Engineer: The target is a DUF7768 domain-containing protein: MNKSKKQLVYICSPLRGDIERNIIKAQGYCRDAINYNVVPIAPHVYFTQFLNDLIPKEREIGMELGIELLKKCDEVWVFGLQNPSEGMKAEIELANELGIPVRDIADIVFERSQNLDLPGE

The starting binder is a nanobody: AVQLQASGGGFVQPGGSLRLSCAASGFSVSLNPVGWFRQAPGKEREFVSSIRKNSGDINYADSVKGRFTISRDNSKNTVYLQMNSLRAEDTATYYCAKSGFFFLFGSDIYWGQGTQVTVSS

In silico complex, binder last:
């Protein structure tokens, strides 16, 4: 019986440009995160399935719900930090204000290659 | 580069009709939410209509329901707004827009140049 709790990790990645291409990339990042034994939370992938940010009320709802999910996450993992989008910058800034650790995926990959402690295990 | 070119505005009498066109380049209108906004003098820009995915989700502001119809031609990568039963309060600059992303604290919506619609007796 598995009784250990997995960490909830907010997946922060760019969506600049073509939304479908960027969602596919973000799905891949979520898949990678699973290999580190965490629960990936990607509101920008999830909400784009059923919310339309051109509709003002739906944009407000998506942002409000995304903030609620971020507050429940143990960490933020950033993919593509070298060229962050405006949305990524806003998410990183909010995580810092909330005291939620923000980590670059490159550092996590390096730590695993060195057999160091990883978040979520 | 993402580009949106709106056209088809003009002068029309109340009760008349106009069809606006939004030619898009740099992204596919079938894969990205595209919509129309308008701004009347002295007012904030407001949502008019949007279409996303393979015609699954079409939305209208309450003020235009039943009078305006959004559509698209994927082969021409173009979105249309058919405006019927026009009223003086529909007078505005109309803008074509592409969904940007969900961003905390910010908007990354891509805007085309506006086209003027004037409804007067």
């Amino acid at each position: 019986m598995n009784k250990s709790k997995k960490q909830l990790v907010y997946i922060c990645s760019p969506l600049r440009g073509d939304i479908e291409r960027n969602i596919i990339k973000a799905q891949g990042y979520c898949r990678d995160a699973i290999n580190y034994n965490v629960v990936p939370i990607a509101p920008h992938v999830y909400f784009t399935q059923f919310l339309n940010d051109l509709i003002p009320k739906e944009r407000e709802i998506g942002m409000e719900l995304g903030i609620e999910l971020l507050k429940k996450c143990d960490e933020v993992w950033v993919f593509g930090l070298q060229n962050p989008s405006e949305g990524m910058k806003a998410e990183i800034e909010l995580a810092n204000e909330l005291g939620i650790p923000v980590r670059d995926i490159a550092d996590i990959v390096f730590e695993r290659s060195q057999n160091l402690d990883l978040p979520g295990e | 580069a993402v580009q949106l070119q709106a056209s088809g505005g003009g002068f029309v009498q109340p009760g008349g009709s106009l069809r606006l066109s939004c030619a898009a380049s740099g992204f596919s209108v079938s894969l990205n939410p595209v919509g129309w906004f308008r701004q009347a003098p002295g007012k904030e820009r407001e949502f008019v209509s949007s279409i996303r995915k393979n015609s699954g989700d079409i939305n209208y502001a309450d003020s235009v329901k039943g009078r305006f119809t959004i559509s698209r031609d994927n082969s021409k990568n173009t979105v249309y707004l058919q405006m019927n039963s026009l009223r003086a309060e529909d007078t505005a600059t109309y803008y074509c827009a592409k969904s940007g992303f969900f961003f905390l604290f910010g908007s990354d919506i891509y805007w085309g140049q506006g086209t003027q619609v004037t409804v007067s007796s």

Where do they meet?

Analyst: Largely on target helices and loops. The binder's CDR3 loop reaches target Leu15, Ile67 and Leu94, while framework Phe37 and Phe47 cover target Leu54. Numbering is sequential along each chain. All structures and binding outcomes here are computed predictions, not measurements.

Engineer: Binder Ser99 hydrogen-bonds to target Asp53 and touches Leu54, while Lys53 and Phe102 only graze the target. Would lysine 53 to leucine, serine 99 to alanine and phenylalanine 102 to asparagine hurt binding?

Analyst: Yes, they're predicted to hurt, and no reliable pose emerges. Losing the serine's hydroxyl may contribute. The start remains the reference, our best design so far.

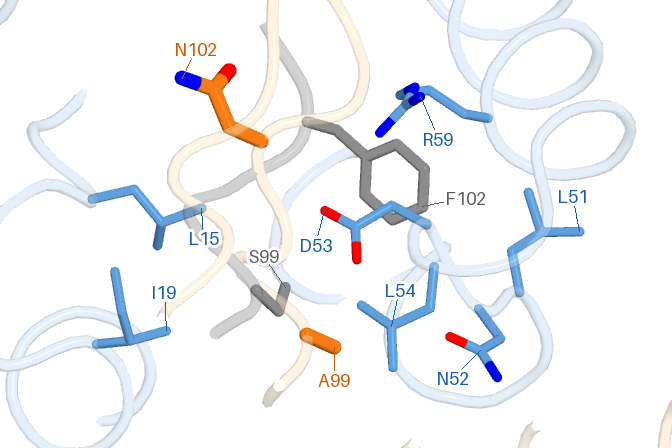
Phenylalanine 102 to asparagine and serine 99 to alanine near target Asp53 and Leu54, with old side chains gray, new ones orange and target residues blue. Here and below, any dashes link polar atoms that lie close in one sampled model; the description keeps to bonds found in a majority of the models.

Engineer: Binder Leu31 touches target Glu20, and Arg52 bonds to target Thr48's backbone. With leucine 31 to valine and arginine 52 to lysine, would the complex be more or less stable?

Analyst: About equally stable, as modelled, so neither is kept. Valine still touches Glu20, and lysine bonds to the backbones of target Thr48 and Leu51. Both probably preserve enough of the original chemistry.

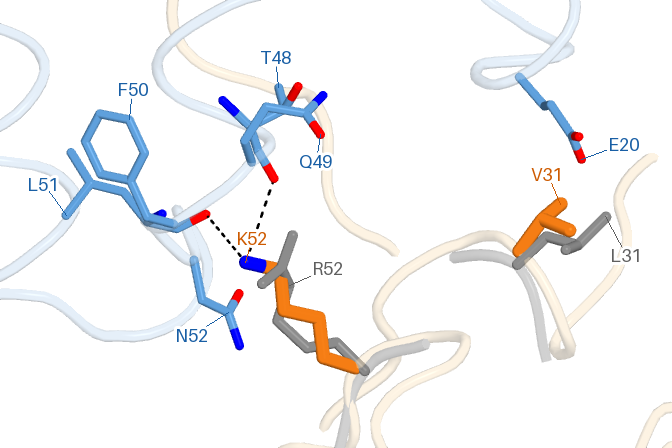
Arginine 52 to lysine and leucine 31 to valine, with target Glu20, Thr48 and Leu51.

Engineer: What's your verdict on leucine 31 to asparagine, proline 33 to threonine and glycine 106 to aspartate: help, hindrance or neither? The first two touch target Glu20 and Asn52, respectively, and the glycine brushes Arg59 and Met63.

Analyst: Neither, really, by prediction, so the reference stands. Asn31 hydrogen-bonds to target Glu20, Thr33 meets target Leu54, and Asp106 finds no steady partner. New contacts need not bring a net gain.

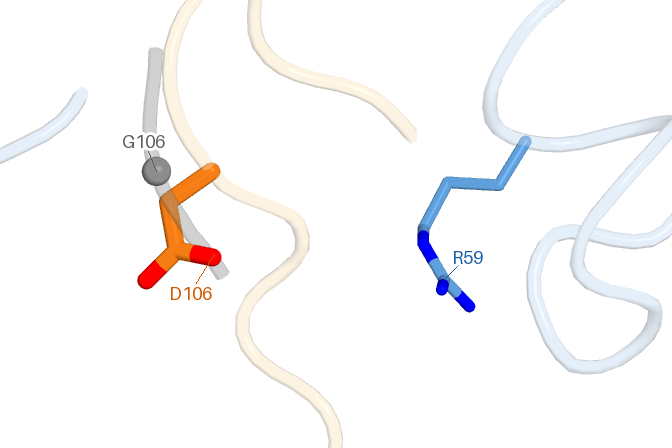
Glycine 106 to aspartate, with target Arg59.

Engineer: In CDR3, Leu104 rests against target Ile67 and Glu91. Would leucine 104 to glutamate hurt how the binder sticks?

Analyst: Yes, it's expected to hurt. The variant has no dependable pose, but a negative charge plausibly fits poorly between a hydrophobic side chain and another acid.

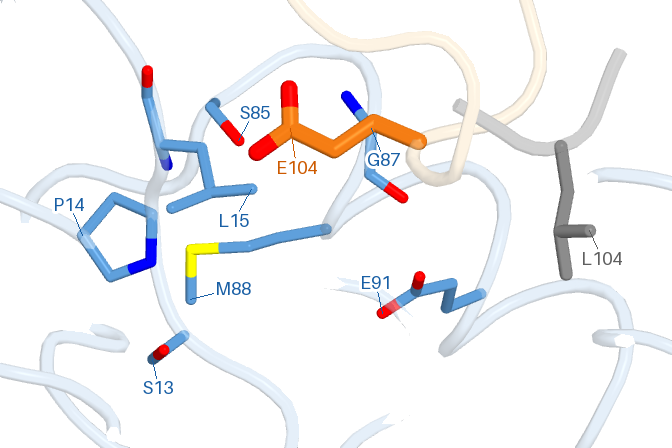
Leucine 104 to glutamate, laid onto the earlier pose near target Met88 and Glu91.

Engineer: Binder Lys53 skims target Thr48, while Phe102 and Ser107 skim target Arg59. Would lysine 53 to threonine, phenylalanine 102 to tyrosine and serine 107 to isoleucine make the complex more or less stable?

Analyst: Less stable, by prediction. With no trustworthy pose and such faint original contacts, the cause is unclear.

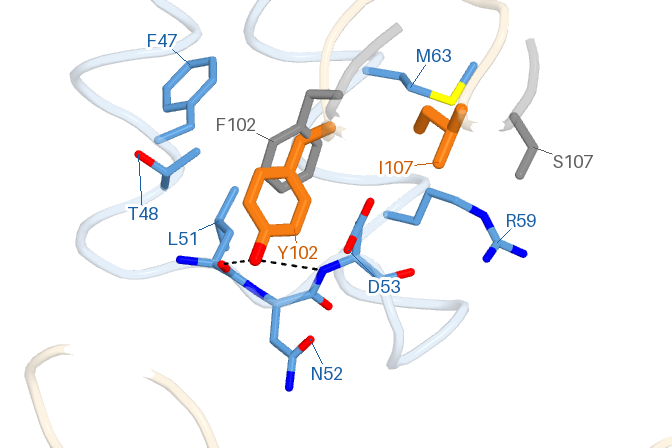
Phenylalanine 102 to tyrosine and serine 107 to isoleucine, near target Asp53 and Arg59.

Engineer: How do you judge asparagine 59 to glutamine, glycine 100 to glutamate and serine 107 to phenylalanine? The asparagine touches target Ile55, the glycine grazes Leu15, Ile19 and Asp53, and the serine grazes Arg59.

Analyst: A large predicted hindrance, with no convincing pose. Glutamate might crowd that space and repel target Asp53, though the swaps can't be separated.

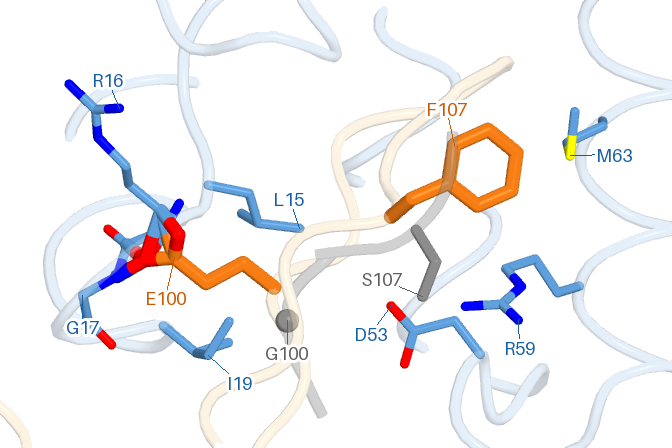
Glycine 100 to glutamate and serine 107 to phenylalanine, near target Leu15, Asp53 and Arg59.

Engineer: Back to binder Leu104, against target Ile67 and Glu91. Would leucine 104 to proline hurt?

Analyst: No, it's predicted to help, actually, and this becomes the reference. Proline lies against target Met63 and Gly66, binder Phe105 picks up target Ile67, and binder Asp108 forms a salt bridge with target Arg59. Proline's restricted backbone may set the loop in a shape that suits its neighbours.

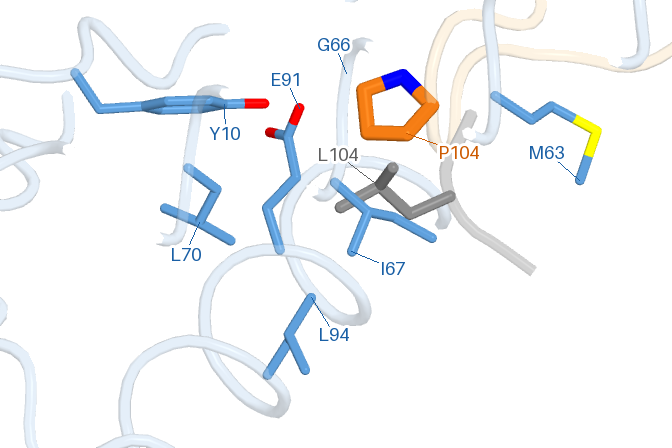
Leucine 104 to proline, with target Met63, Gly66 and Ile67.

Engineer: Binder Phe101 touches target Leu15, Ile19 and Thr48, and its backbone bonds to Asp53. Binder Ser28 and Gly106 lack steady contacts. Is the complex more or less stable with serine 28 to threonine, phenylalanine 101 to glycine and glycine 106 to tyrosine?

Analyst: More stable, as computed, so all three enter the reference. Thr28 stays uninvolved and Gly101 makes only faint contact. Tyr106 covers target Glu86 and Gly87 and bonds through its backbone to Arg59, while binder Phe102 gains target Phe47, Thr48 and Glu58. Glycine may let the loop resettle as tyrosine adds an anchor, but the credit can't be divided.

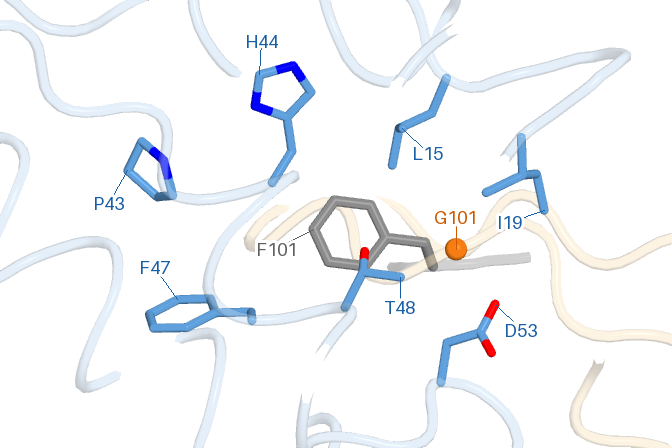
Phenylalanine 101 to glycine, with target Leu15, Ile19 and Thr48.

Engineer: Your verdict on lysine 53 to tryptophan with serine 107 to aspartate? The lysine now has no steady partner, and the serine brushes target Asp53 and Arg59.

Analyst: A major hindrance, by prediction. Tryptophan reaches target Glu20 and Ile23, and aspartate bonds to the backbones of Glu86 and Gly87. But binder Phe47 loses target Leu54, and Pro104 loses target His44, suggesting the new contacts come at the expense of a better seating.

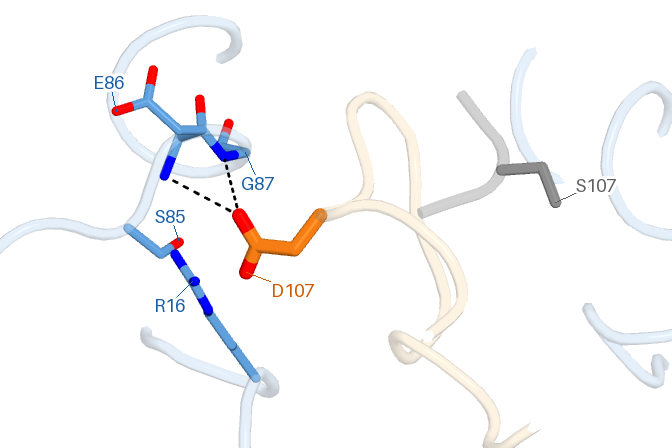
Serine 107 to aspartate near target Glu86 and Gly87, with the old binder laid onto the new pose.

Engineer: In CDR1, Pro33 touches target Asn52. Would proline 33 to asparagine hurt, together with lysine 53 to tryptophan and serine 107 to aspartate again?

Analyst: Yes, that's predicted to hurt. Asn33 hydrogen-bonds to target Asn52 and Asp107 touches target Arg59, but Trp53 has no steady contact, and binder Gly100 loses its backbone bond to target Asp53. The repeated pair seems the likely burden.

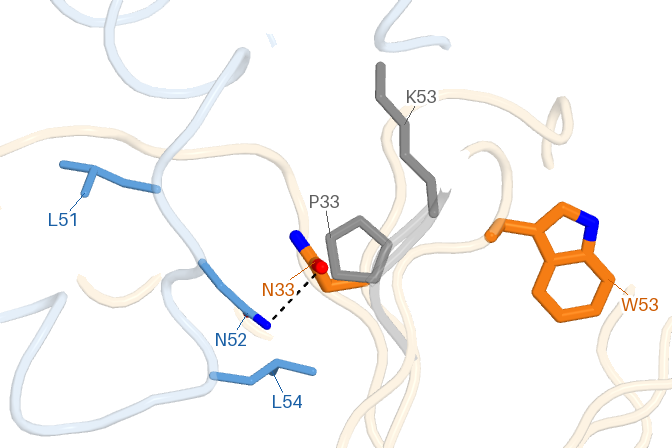
Proline 33 to asparagine and lysine 53 to tryptophan, with target Asn52 and Leu54.

Engineer: Binder Phe103 sits among target Leu15, His44 and Met88, Phe105 against target Ile67, Leu70 and Leu94, and Tyr106 on target Glu86. What happens to stability with phenylalanine 103 to alanine, phenylalanine 105 to glycine and tyrosine 106 to phenylalanine?

Analyst: The modelled complex is far less stable. Alanine retains only target Gly87 and Glu91, and glycine hardly reaches Met63 and Ile67, although Phe106 still covers target Glu86. Removing two rings probably leaves both hydrophobic patches poorly filled.

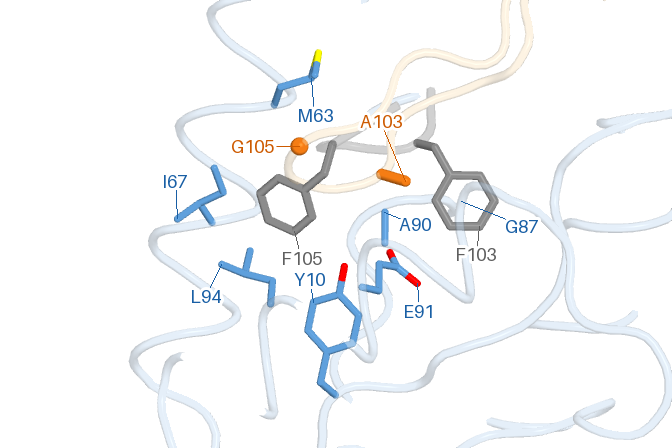
Phenylalanine 103 to alanine and phenylalanine 105 to glycine, with target Ile67, Glu91 and Leu94.

Engineer: Binder Ile109 leans on target Leu54. Is isoleucine 109 to phenylalanine a help, a hindrance or neither?

Analyst: A predicted hindrance. The ring keeps target Leu54 and adds Asp53, so the contacts don't explain it.

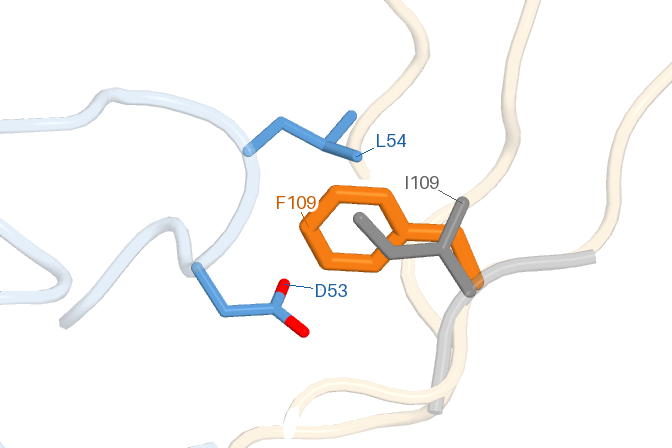
Isoleucine 109 to phenylalanine, beside target Asp53 and Leu54.

Engineer: Binder Ala97 grazes target Leu54, Pro104 now touches target His44 and Phe47, and Phe105 covers the target's Ile67 patch. Would alanine 97 to glutamate, proline 104 to serine and phenylalanine 105 to leucine hurt?

Analyst: Yes, they're expected to hurt badly. Glutamate meets target Leu54, serine keeps only a backbone bond to Arg59, and leucine shifts to Glu86 and Ala90. A charge against a hydrophobic residue, a looser loop and the vacated patch could each contribute.

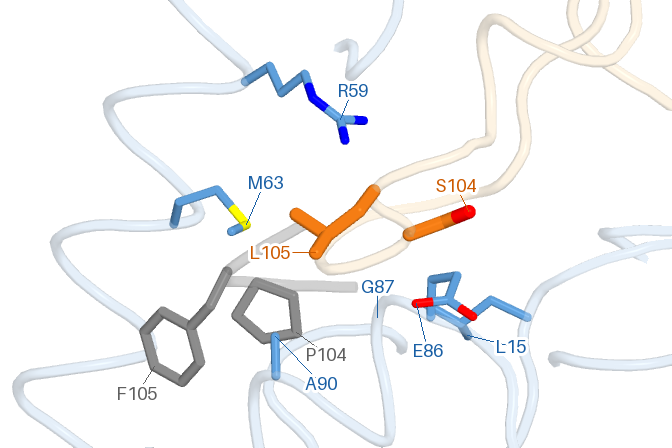
Phenylalanine 105 to leucine and proline 104 to serine near target Arg59 and Ala90, with the old binder laid onto the new pose.

Engineer: Binder Leu31 now lacks steady contact, and Pro33 touches target Asn52. Would leucine 31 to asparagine and proline 33 to histidine leave the complex more or less stable?

Analyst: More stable, by prediction, and both join the reference. Asn31 has no steady partner either, while His33 spans target Asn52 and Leu54. Its larger ring may cover that loop better, though neither swap appears alone.

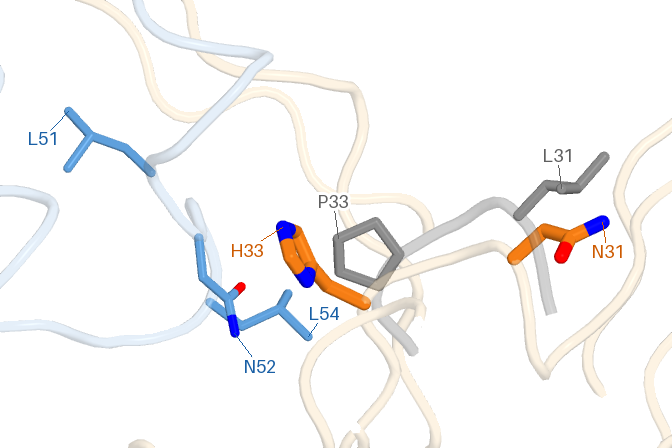
Proline 33 to histidine and leucine 31 to asparagine, with target Asn52 and Leu54.

Engineer: What's the verdict on phenylalanine 103 to alanine by itself? That ring contacts target Leu15, His44, Gly87, Met88 and Glu91.

Analyst: A severe hindrance, as computed. Alanine scarcely reaches Leu15 and His44, and binder Pro104 and Tyr106 lose their backbone bonds to target Arg59. The ring apparently both fills a pocket and positions the surrounding loop.

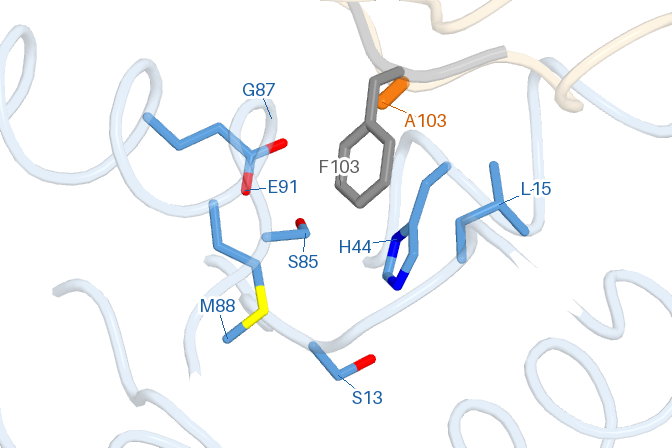
Phenylalanine 103 to alanine, among target Leu15, His44 and Met88.

Engineer: Binder Pro104 touches target His44 and Phe47, and its backbone bonds to Arg59. Would proline 104 to leucine hurt?

Analyst: Yes, it's predicted to hurt. Leucine moves onto target Gly66, Leu70 and Glu91, while binder Phe105 loses the first two. It seems to compete for its neighbour's patch, which fits the earlier gain from proline.

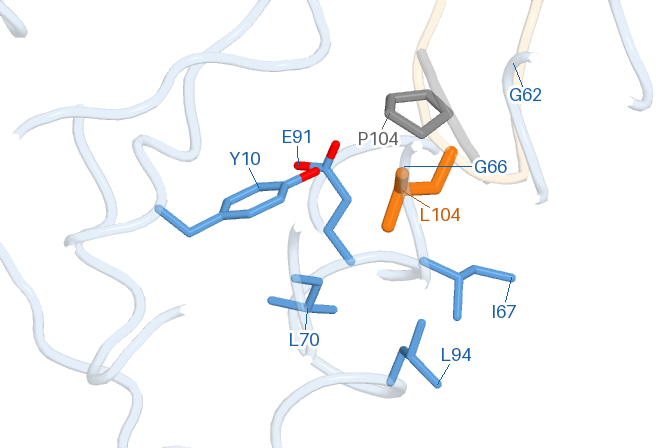
Proline 104 to leucine, with target Gly66, Leu70 and Glu91.

Engineer: Which design comes out best overall?

Analyst: The reference carrying Thr28, Asn31, His33, Gly101, Pro104 and Tyr106. It has a confidently modelled interface and is predicted to bind far better than the start: AVQLQASGGGFVQPGGSLRLSCAASGFTVSNNHVGWFRQAPGKEREFVSSIRKNSGDINYADSVKGRFTISRDNSKNTVYLQMNSLRAEDTATYYCAKSGGFFPFYSDIYWGQGTQVTVSS

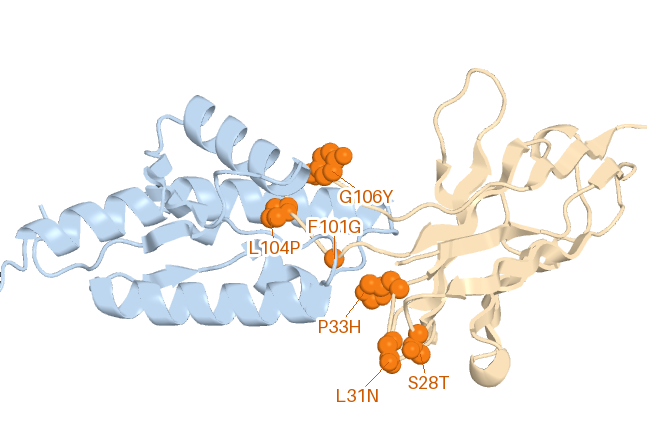
The final complex, with the target pale blue, the binder pale orange and side chains that differ from the start as orange spheres.

Engineer: So what does this target want from a binder?

Analyst: The predictions favor an aromatic CDR3 built around a proline. The clearest evidence supports Phe103, against target Leu15, His44 and Met88, and Pro104 beside it. Phe102, Phe105 and Tyr106 also carry the interface, though they change only alongside other swaps. The backbones of binder 103, 104 and 106 hold target Arg59, and binder Asp108 pairs with target Arg16.

Around target Leu54, the favored design keeps binder Phe37, Phe47 and Ile109 and adds His33, with binder Ser50 hydrogen-bonding to target Asn52. The predictions argue against shrinking the rings at 103 and probably 105, putting leucine or glutamate at 104, enlarging 109 to phenylalanine, or combining tryptophan at 53 with aspartate at 107.